Our target is thioredoxin from a teleost fish: MVLEIEDKAAFDNALKNAGDKLVVVDFTATWCGPCQTIGPYFKLLSEKPENKNVVFLKVDVDDAQDVAALCGISCMPTFHFYKNGKKVDEFSGSNQSKLEEKINSHK

Our starting binder is a nanobody: EVQLVESGGGLVQTGGSLRLSCTASGSMSDLNAPGWYRQVPGTQYELVAGIKSKGRIKYEDSVKGRFTISRDNAKNTLYLQMNSLKPEDTGMYYCAGFNRSSNPMSWGQGTQVTVSS

Backbone model:
């Protein structure tokens, strides 16, 4: 299940509530073509049994402008990976294989 | 491409007011969810005020009731009216937003606001 994050408070709470779990954040926008291509795959990964202990967040940069600023997002799609409230990895672009590989390596 | 130019910054005493303007070289409507951001000493950029994609307005808690964001699409200008200024409002203020025709985010050059005690 993908949780939609609407502001900085919700983002901070999601990282806190994740505990030791990997948190993967999809920074996206509705007008972003590559974002719309990889978005369904991000949702698919969130629904896999092997990823049940991974937290999947979606941040629309136009709705959650404070989160995008906090995280230094300048292009989309961008994926951030958090553990214990700390960013441990990131990449930009709609690369499905890279997304799955980084989820598997950090979970 | 959209180029953004801020103006209206300056030195003002506590309790004073400033009106910041941001003029776009292209159409302001090409920026989705435009906003004002600031960098205060010792901090990263923070959103001060933004117009969300559906037209709703968001303010940082510390500026609510004191600052007002507005947009005039006919003049290609985004405004920030800053009232009851405090020394902690001192910083470089930028207008920014994501350009629908390009990716990455568009930023202005910034305008300095300094609030003396």
């Amino acid at each position: 299940m993908v949780l939609e994050i609407e502001d900085k408070a919700a983002f901070d709470n999601a990282l806190k509530n994740a505990g030791d779990k990997l948190v993967v954040v999809d920074f996206t926008a509705t007008w972003c073509g590559p974002c719309q291509t990889i978005g369904p795959y991000f949702k698919l990964l969130s629904e896999k049994p092997e990823n049940k202990n991974v937290v999947f967040l979606k941040v629309d940069v136009d709705d959650a402008q404070d989160v995008a600023a906090l995280c230094g997002i300048s292009c989309m799609p961008t994926f951030h990976f958090y553990k214990n409230g700390k960013k441990v990895d990131e990449f930009s672009g709609s690369n499905q294989s890279k997304l799955e590989e980084k989820i598997n390596s950090h979970k | 491409e959209v180029q953004l130019v801020e103006s209206g910054g300056g030195l003002v005493q506590t309790g004073g007011s400033l009106r910041l303007s941001c003029t776009a070289s292209g159409s302001m409507s090409d920026l989705n969810a435009p906003g004002w951001y600031r960098q205060v000493p010792g901090t990263q950029y923070e959103l001060v005020a933004g117009i969300k994609s559906k037209g709703r307005i968001k303010y940082e808690d510390s500026v609510k009731g004191r600052f007002t964001i507005s947009r005039d699409n006919a003049k290609n200008t985004l405004y920030l009216q800053m009232n009851s200024l405090k020394p902690e409002d001192t910083g470089m203020y930028y207008c920014a937003g994501f350009n629908r025709s390009s990716n990455p985010m568009s930023w202005g050059q910034g305008t300095q606001v300094t609030v003396s005690s």

Residues are numbered sequentially along each chain, without an antibody numbering scheme. Every structure and binding outcome you will meet here comes from computation, and none from measurement.

Let's look at the site. The target's loops present Trp31, Cys32, Val61 and the stretch from Ile73 to Met76, a largely nonpolar surface. Alongside lie its acidic Asp62, Asp63 and Asp66, with Gln65 and Ala69 on a helix. The nanobody's CDR3 covers the nonpolar surface, CDR1 sits by Trp31, Asp62 and Gln65, CDR2 faces the aspartates, and the framework leans on the helix.

Each variant is made from the current lead, the best design so far, and compared with it.

## Variant 1: positions 58 and 98

K58H and F98M: predicted binding deteriorates versus the current lead. In the starting design, Lys58 of CDR2 forms a salt bridge with the target's Asp66, while Phe98 of CDR3 rests against the target's Trp31, Val61, Ser74 and Met76. The variant cannot be placed reliably, so we have no new contacts to read. Histidine is mostly uncharged and methionine has no ring, so either substitution could be responsible. We keep neither.

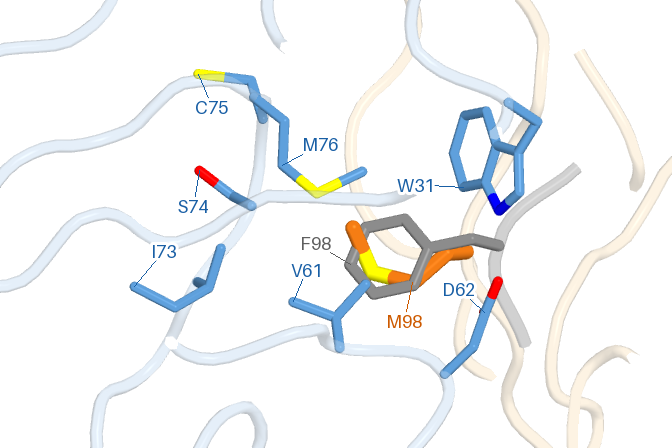
F98M near target Trp31, Val61 and Met76, with the old side chain in gray, the new one in orange and the target's residues in blue. The close-ups each come from a single predicted structure, whose polar contacts are dashed; the text goes by what most predictions agree on, which may be fewer bonds.

## Variant 2: positions 98 and 100

As long as F98E and R100W are included, the binder is expected to underperform the current lead. Again, no dependable binding geometry emerges. The binder's Arg100 only grazes the target's Trp31, whereas Phe98 nestles among nonpolar groups, where a carboxylate would be costly to bury. That makes glutamate the likelier culprit, though the pairing prevents a firm assignment. The starting design stays.

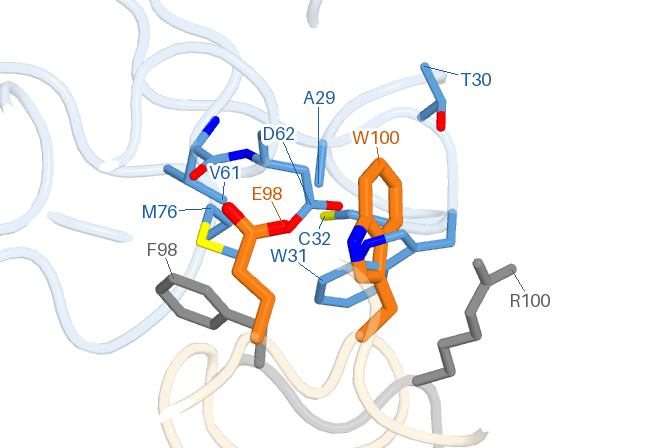
F98E and R100W, laid onto the earlier design's pose, near target Trp31, Val61 and Met76.

## Variant 3: positions 103 and 104

With N103L and P104R, the modelled complex seems more tightly bound. In CDR3, Asn103 touches the target's Cys75 and hydrogen bonds to the backbone of its Met76. Leucine instead lies against the target's Trp31, Cys32 and Pro34, and bonds to Met76 backbone to backbone. Position 104 stays peripheral as either proline or arginine. Elsewhere, the binder's Arg100 settles against Trp31 and Phe98 loses touch with Ser74.

Covering a nonpolar patch with leucine is a plausible source of the gain, but the substitutions arrive together. Both go into the new lead.

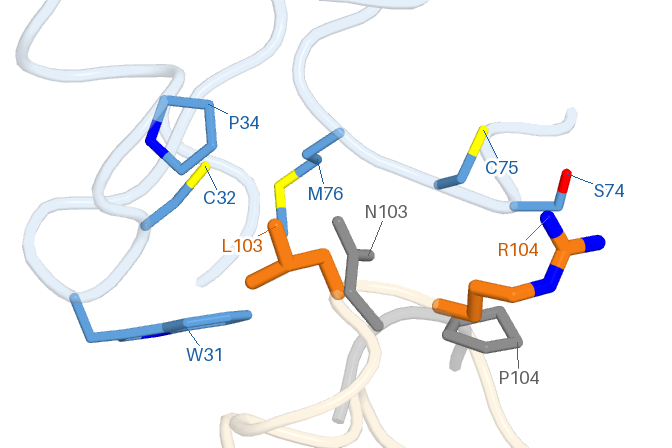
N103L and P104R beside target Trp31, Cys32, Pro34 and Ser74 through Met76.

## Variant 4: position 51

Predicted binding affinity following I51T turns out essentially unchanged. This CDR2 side chain only skims the target's Gln65, whether it is isoleucine or the smaller, more polar threonine. The binder's Phe98 picks up contact with the target's Cys75, while its Ala33 eases away from Gln65, to no evident net effect. We retain isoleucine.

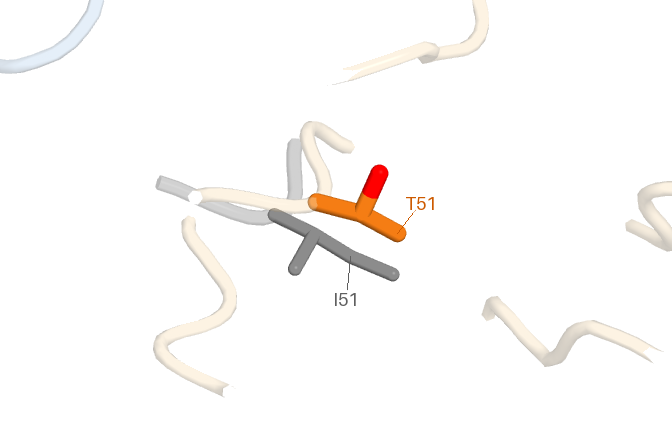
I51T, with no target residue close enough to be drawn.

## Variant 5: position 33

A33H: computed binding deteriorates sharply versus the current lead. Ala33 of CDR1 fits against the target's Asp62 and Gln65, with a backbone hydrogen bond to the latter. With histidine there, the binder has no convincing placement. The likely lesson is about space: an imidazole ring may not fit where a methyl group sits snugly. Alanine stays.

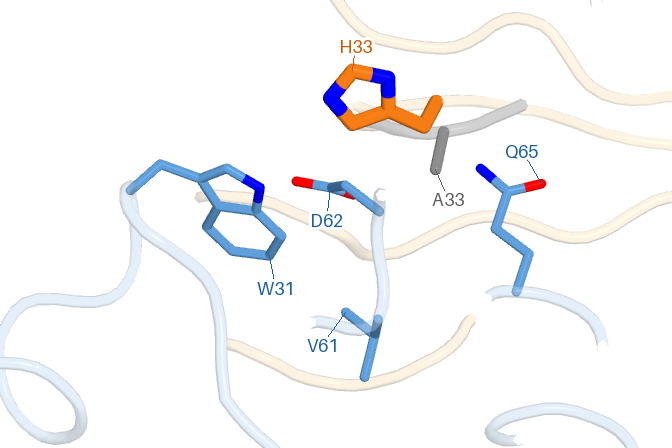
A33H among target Trp31, Val61, Asp62 and Gln65.

## Variant 6: position 32

As long as N32K is included, the binder is predicted to outbind the current lead. Both asparagine and lysine at this CDR1 position lie against the target's Trp31, and the binder's Arg100 actually loses its hold on that ring, so the contacts alone don't explain the gain. Perhaps lysine's positive charge suits the nearby target Asp62, although no salt bridge appears. We carry Lys32 forward.

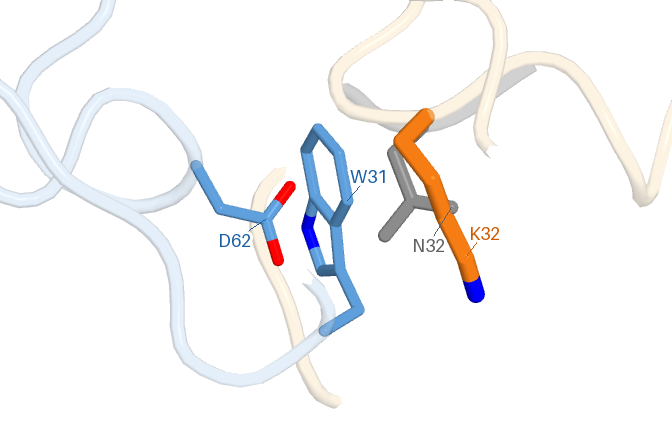
N32K beside target Trp31 and Asp62.

## Variant 7: position 32

With K32D, the modelled complex seems much more loosely bound. Aspartate keeps lysine's contact with the target's Trp31 and adds a hydrogen bond to it, and the binder's Arg100 returns to the ring. But the new carboxylate also presses close to the target's Asp62. Repulsion between like charges probably outweighs the added contacts, which fits the preference for lysine over neutral asparagine. Lys32 remains.

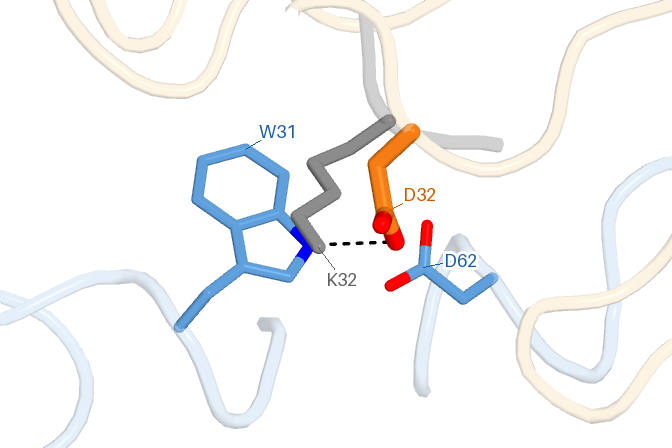
K32D next to target Trp31 and Asp62.

## Variant 8: position 103

Predicted binding affinity following L103G turns out far lower. Glycine preserves the backbone hydrogen bond to the target's Met76, but gives up leucine's contacts with the target's Trp31, Cys32 and Pro34. Here we see position 103 changed alone, and the backbone bond is apparently not enough. The nonpolar side chain seems to matter, though glycine may also loosen the loop. We keep leucine.

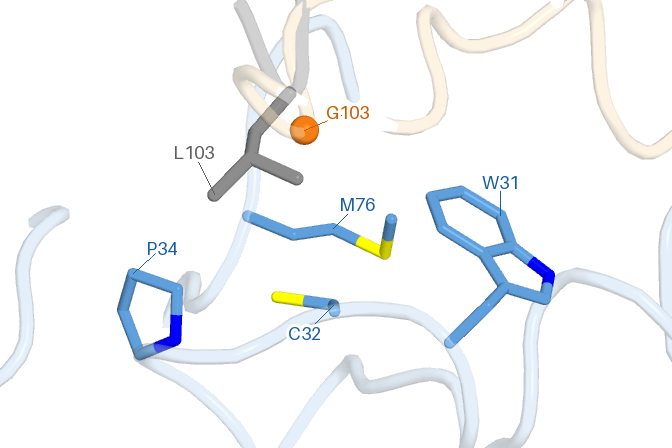
L103G facing target Trp31, Cys32, Pro34 and Met76.

## Variant 9: positions 53 and 98

S53R and F98K: predicted binding deteriorates steeply versus the current lead. In the lead, Ser53 of CDR2 touches the target's Asp62, and Phe98 is surrounded by the target's Trp31, Val61, Ile73 and Met76. The variant yields no trustworthy pose. Arginine might complement the aspartate or crowd it, while lysine would bring charge into a greasy hollow. We cannot separate these effects, and both substitutions are dropped.

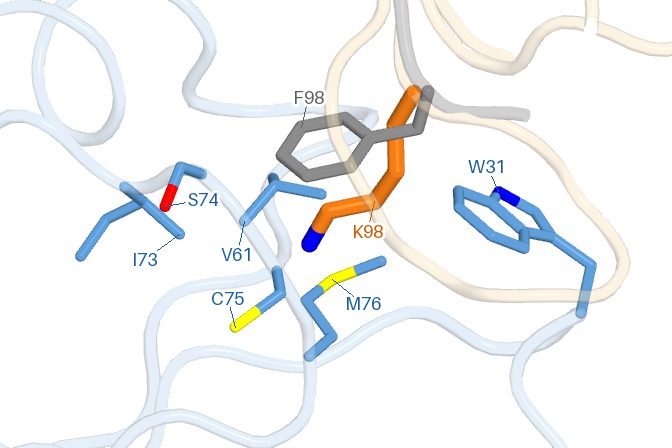
F98K, laid onto the earlier design's pose, near target Trp31, Val61, Ile73 and Met76.

## Variant 10: position 105

As long as M105R is included, the binder is expected to outbind the current lead. Met105 of CDR3 rests on the target's Ser74 and pairs with it through a backbone hydrogen bond. Arginine keeps both interactions and adds a hydrogen bond to the backbone of the target's Ile73. Its long side chain, tipped with donors, is well suited to reaching a backbone carbonyl. That plausibly explains the gain, even though the binder's Ala33 loses its backbone bond to Gln65. Arg105 joins the lead.

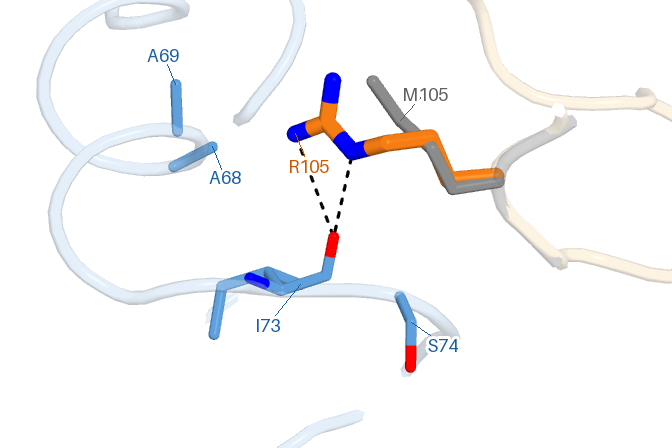
M105R near target Ala68, Ala69, Ile73 and Ser74.

## Variant 11: position 57

With I57L, the modelled complex seems about as tightly bound. Neither isoleucine nor leucine at this CDR2 position makes lasting contact with the target, so exchanging one nonpolar isomer for the other gives the interface little to respond to. The lead keeps Ile57.

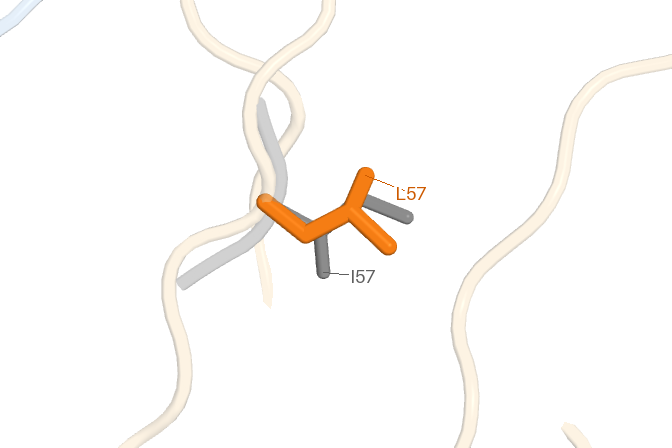
I57L, with no target residue near enough to show.

## Variant 12: position 99

Computed binding affinity following N99D turns out much the same. Asn99 of CDR3 only brushes the target's Trp31, and aspartate has no persistent contact at all. Compare this with binder position 32: a negative charge seems tolerable when it stays clear of the target's own. We leave Asn99 in place.

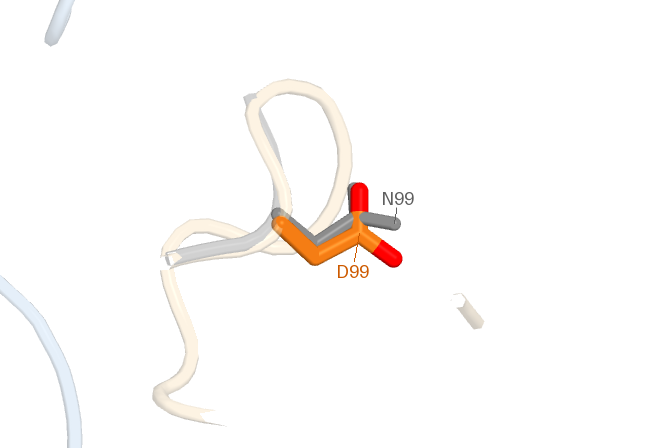
N99D, with no target residue within drawing range.

## Variant 13: positions 32 and 34

K32W and P34Y: predicted binding deteriorates versus the current lead. Tryptophan, like lysine, lies against the target's Trp31, and binder position 34 hardly reaches Gln65 as either proline or tyrosine. CDR2 even gains interactions: Lys52 touches the target's Asp62 and forms a salt bridge with its Asp63, while Ser53 makes a backbone hydrogen bond to Asp62.

These contacts do not account for the decline. Losing lysine's charge or proline's rigidity could contribute, but we can't tell which. Neither substitution is kept.

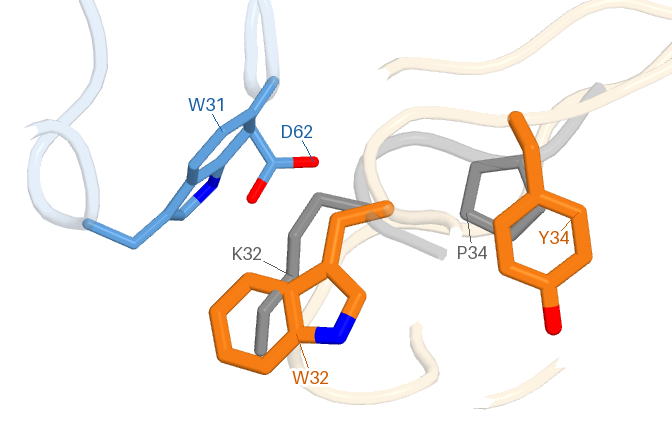
K32W and P34Y, shown with target Trp31 and Asp62.

## Variant 14: position 29

As long as S29A is included, the binder is predicted to track the current lead closely. This CDR1 residue has no sustained contact with the target before or after, so the serine hydroxyl presumably contributes little to the interface. The lead is unchanged.

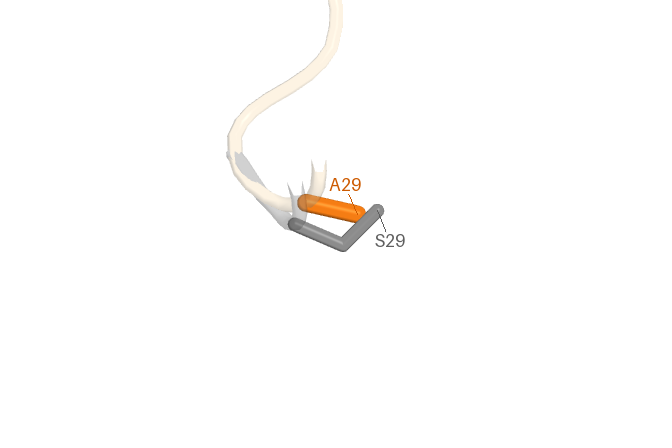
S29A, with no target residue close enough to appear.

## Variant 15: position 99

With N99L, the modelled complex seems roughly as tightly bound. Leucine, like asparagine, makes only glancing contact with the target's Trp31. Neutral polar, acidic and nonpolar side chains all fare alike here, suggesting that a hydrophobic group helps only where it can really cover target surface. Asn99 stays.

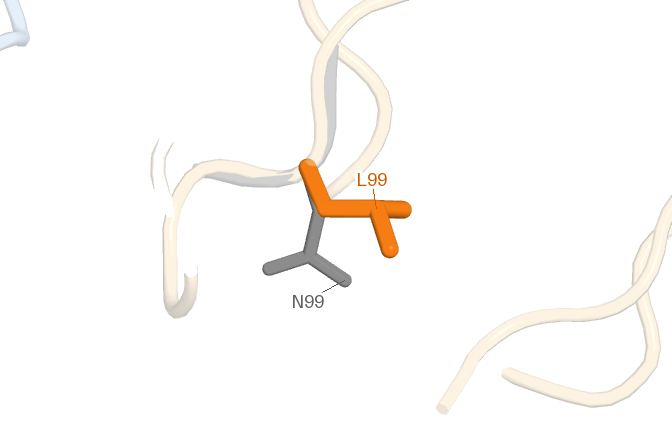
N99L, with no neighbouring target residue to draw.

## Variant 16: position 98

Predicted binding affinity following F98I turns out much lower. Isoleucine touches the same target residues as phenylalanine, namely Trp31, Val61 and Met76, so the identity of the partners cannot explain the loss. Shape may: a smaller, branched side chain probably fills this space less well than a flat ring. This substitution comes alone, so we can infer that being hydrophobic is not sufficient here. We keep Phe98.

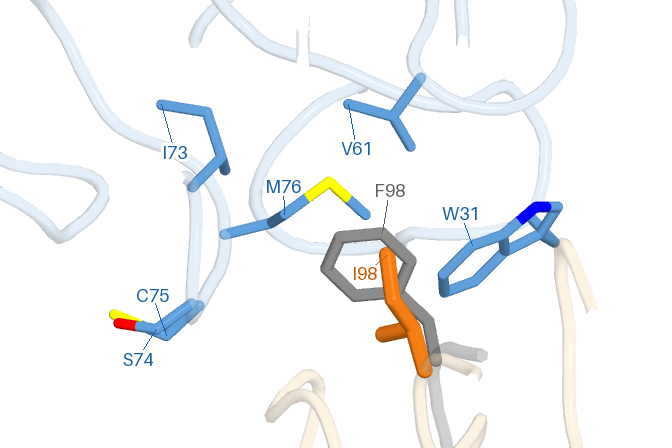
F98I among target Trp31, Val61 and Ile73 through Met76.

## Variant 17: position 98

F98W: computed binding holds about steady versus the current lead. The larger ring retains the target's Trp31, Val61 and Met76 and extends to its Ile73, Ser74 and Cys75. The binder's Ser53 gains hydrogen bonding to the target's Asp62, but Ala33 loses its backbone bond to that residue, and Arg105 loses its bond to Ile73. These gains and losses may cancel. A second aromatic residue is tolerated, but phenylalanine stays.

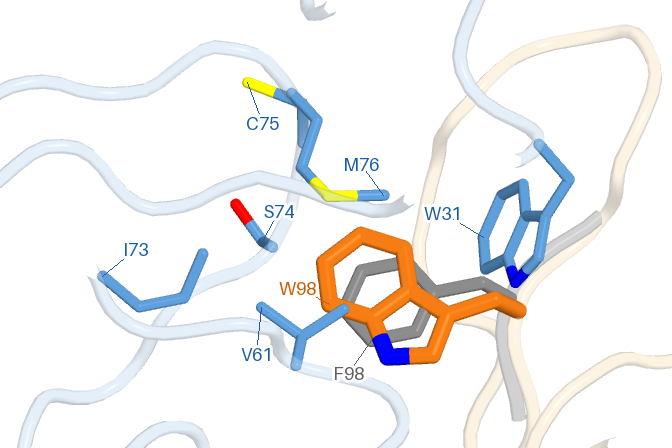
F98W among target Trp31, Val61 and Ile73 through Met76.

## What this target wants

The best design overall is variant 10, which carries N32K, N103L, P104R and M105R: EVQLVESGGGLVQTGGSLRLSCTASGSMSDLKAPGWYRQVPGTQYELVAGIKSKGRIKYEDSVKGRFTISRDNAKNTLYLQMNSLKPEDTGMYYCAGFNRSSLRRSWGQGTQVTVSS

Its predicted binding is far better than that of the starting design, and confidence in the modelled interface is moderate.

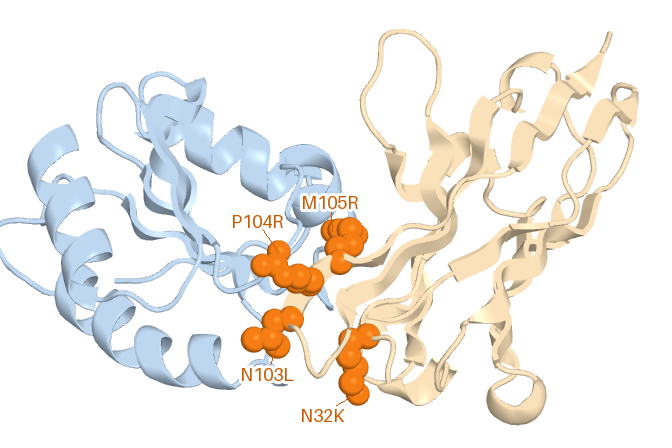
The whole final complex, with the target in pale blue, the binder in pale orange and the side chains that differ from the start as orange spheres.

So what do the predictions favor? In CDR3, they favor an aromatic ring at position 98 against the target's Trp31, Val61 and Met76, and a nonpolar side chain such as leucine at 103 over its Trp31, Cys32 and Pro34. The binder's backbone pairs with the target's at Met76 and Ser74, and arginine at 105 reaches the backbone of Ile73. Arg104 is never tested alone, so its contribution is unknown.

Toward the target's acidic side, they favor lysine at binder position 32 and a small residue at 33. The final design also keeps the salt bridge from Lys58 to the target's Asp66, and framework contacts from Tyr37 and Leu47 to the helix, though no variant isolates their value. Binder positions 29, 51, 57 and 99 are indifferent to the substitutions tried.

The predictions argue against a negative charge beside the target's Asp62, bulk at binder position 33, stripping the side chain from 103, and giving up the ring at 98. They also caution against judging by added contacts, since fit and charge appear to matter more on this surface.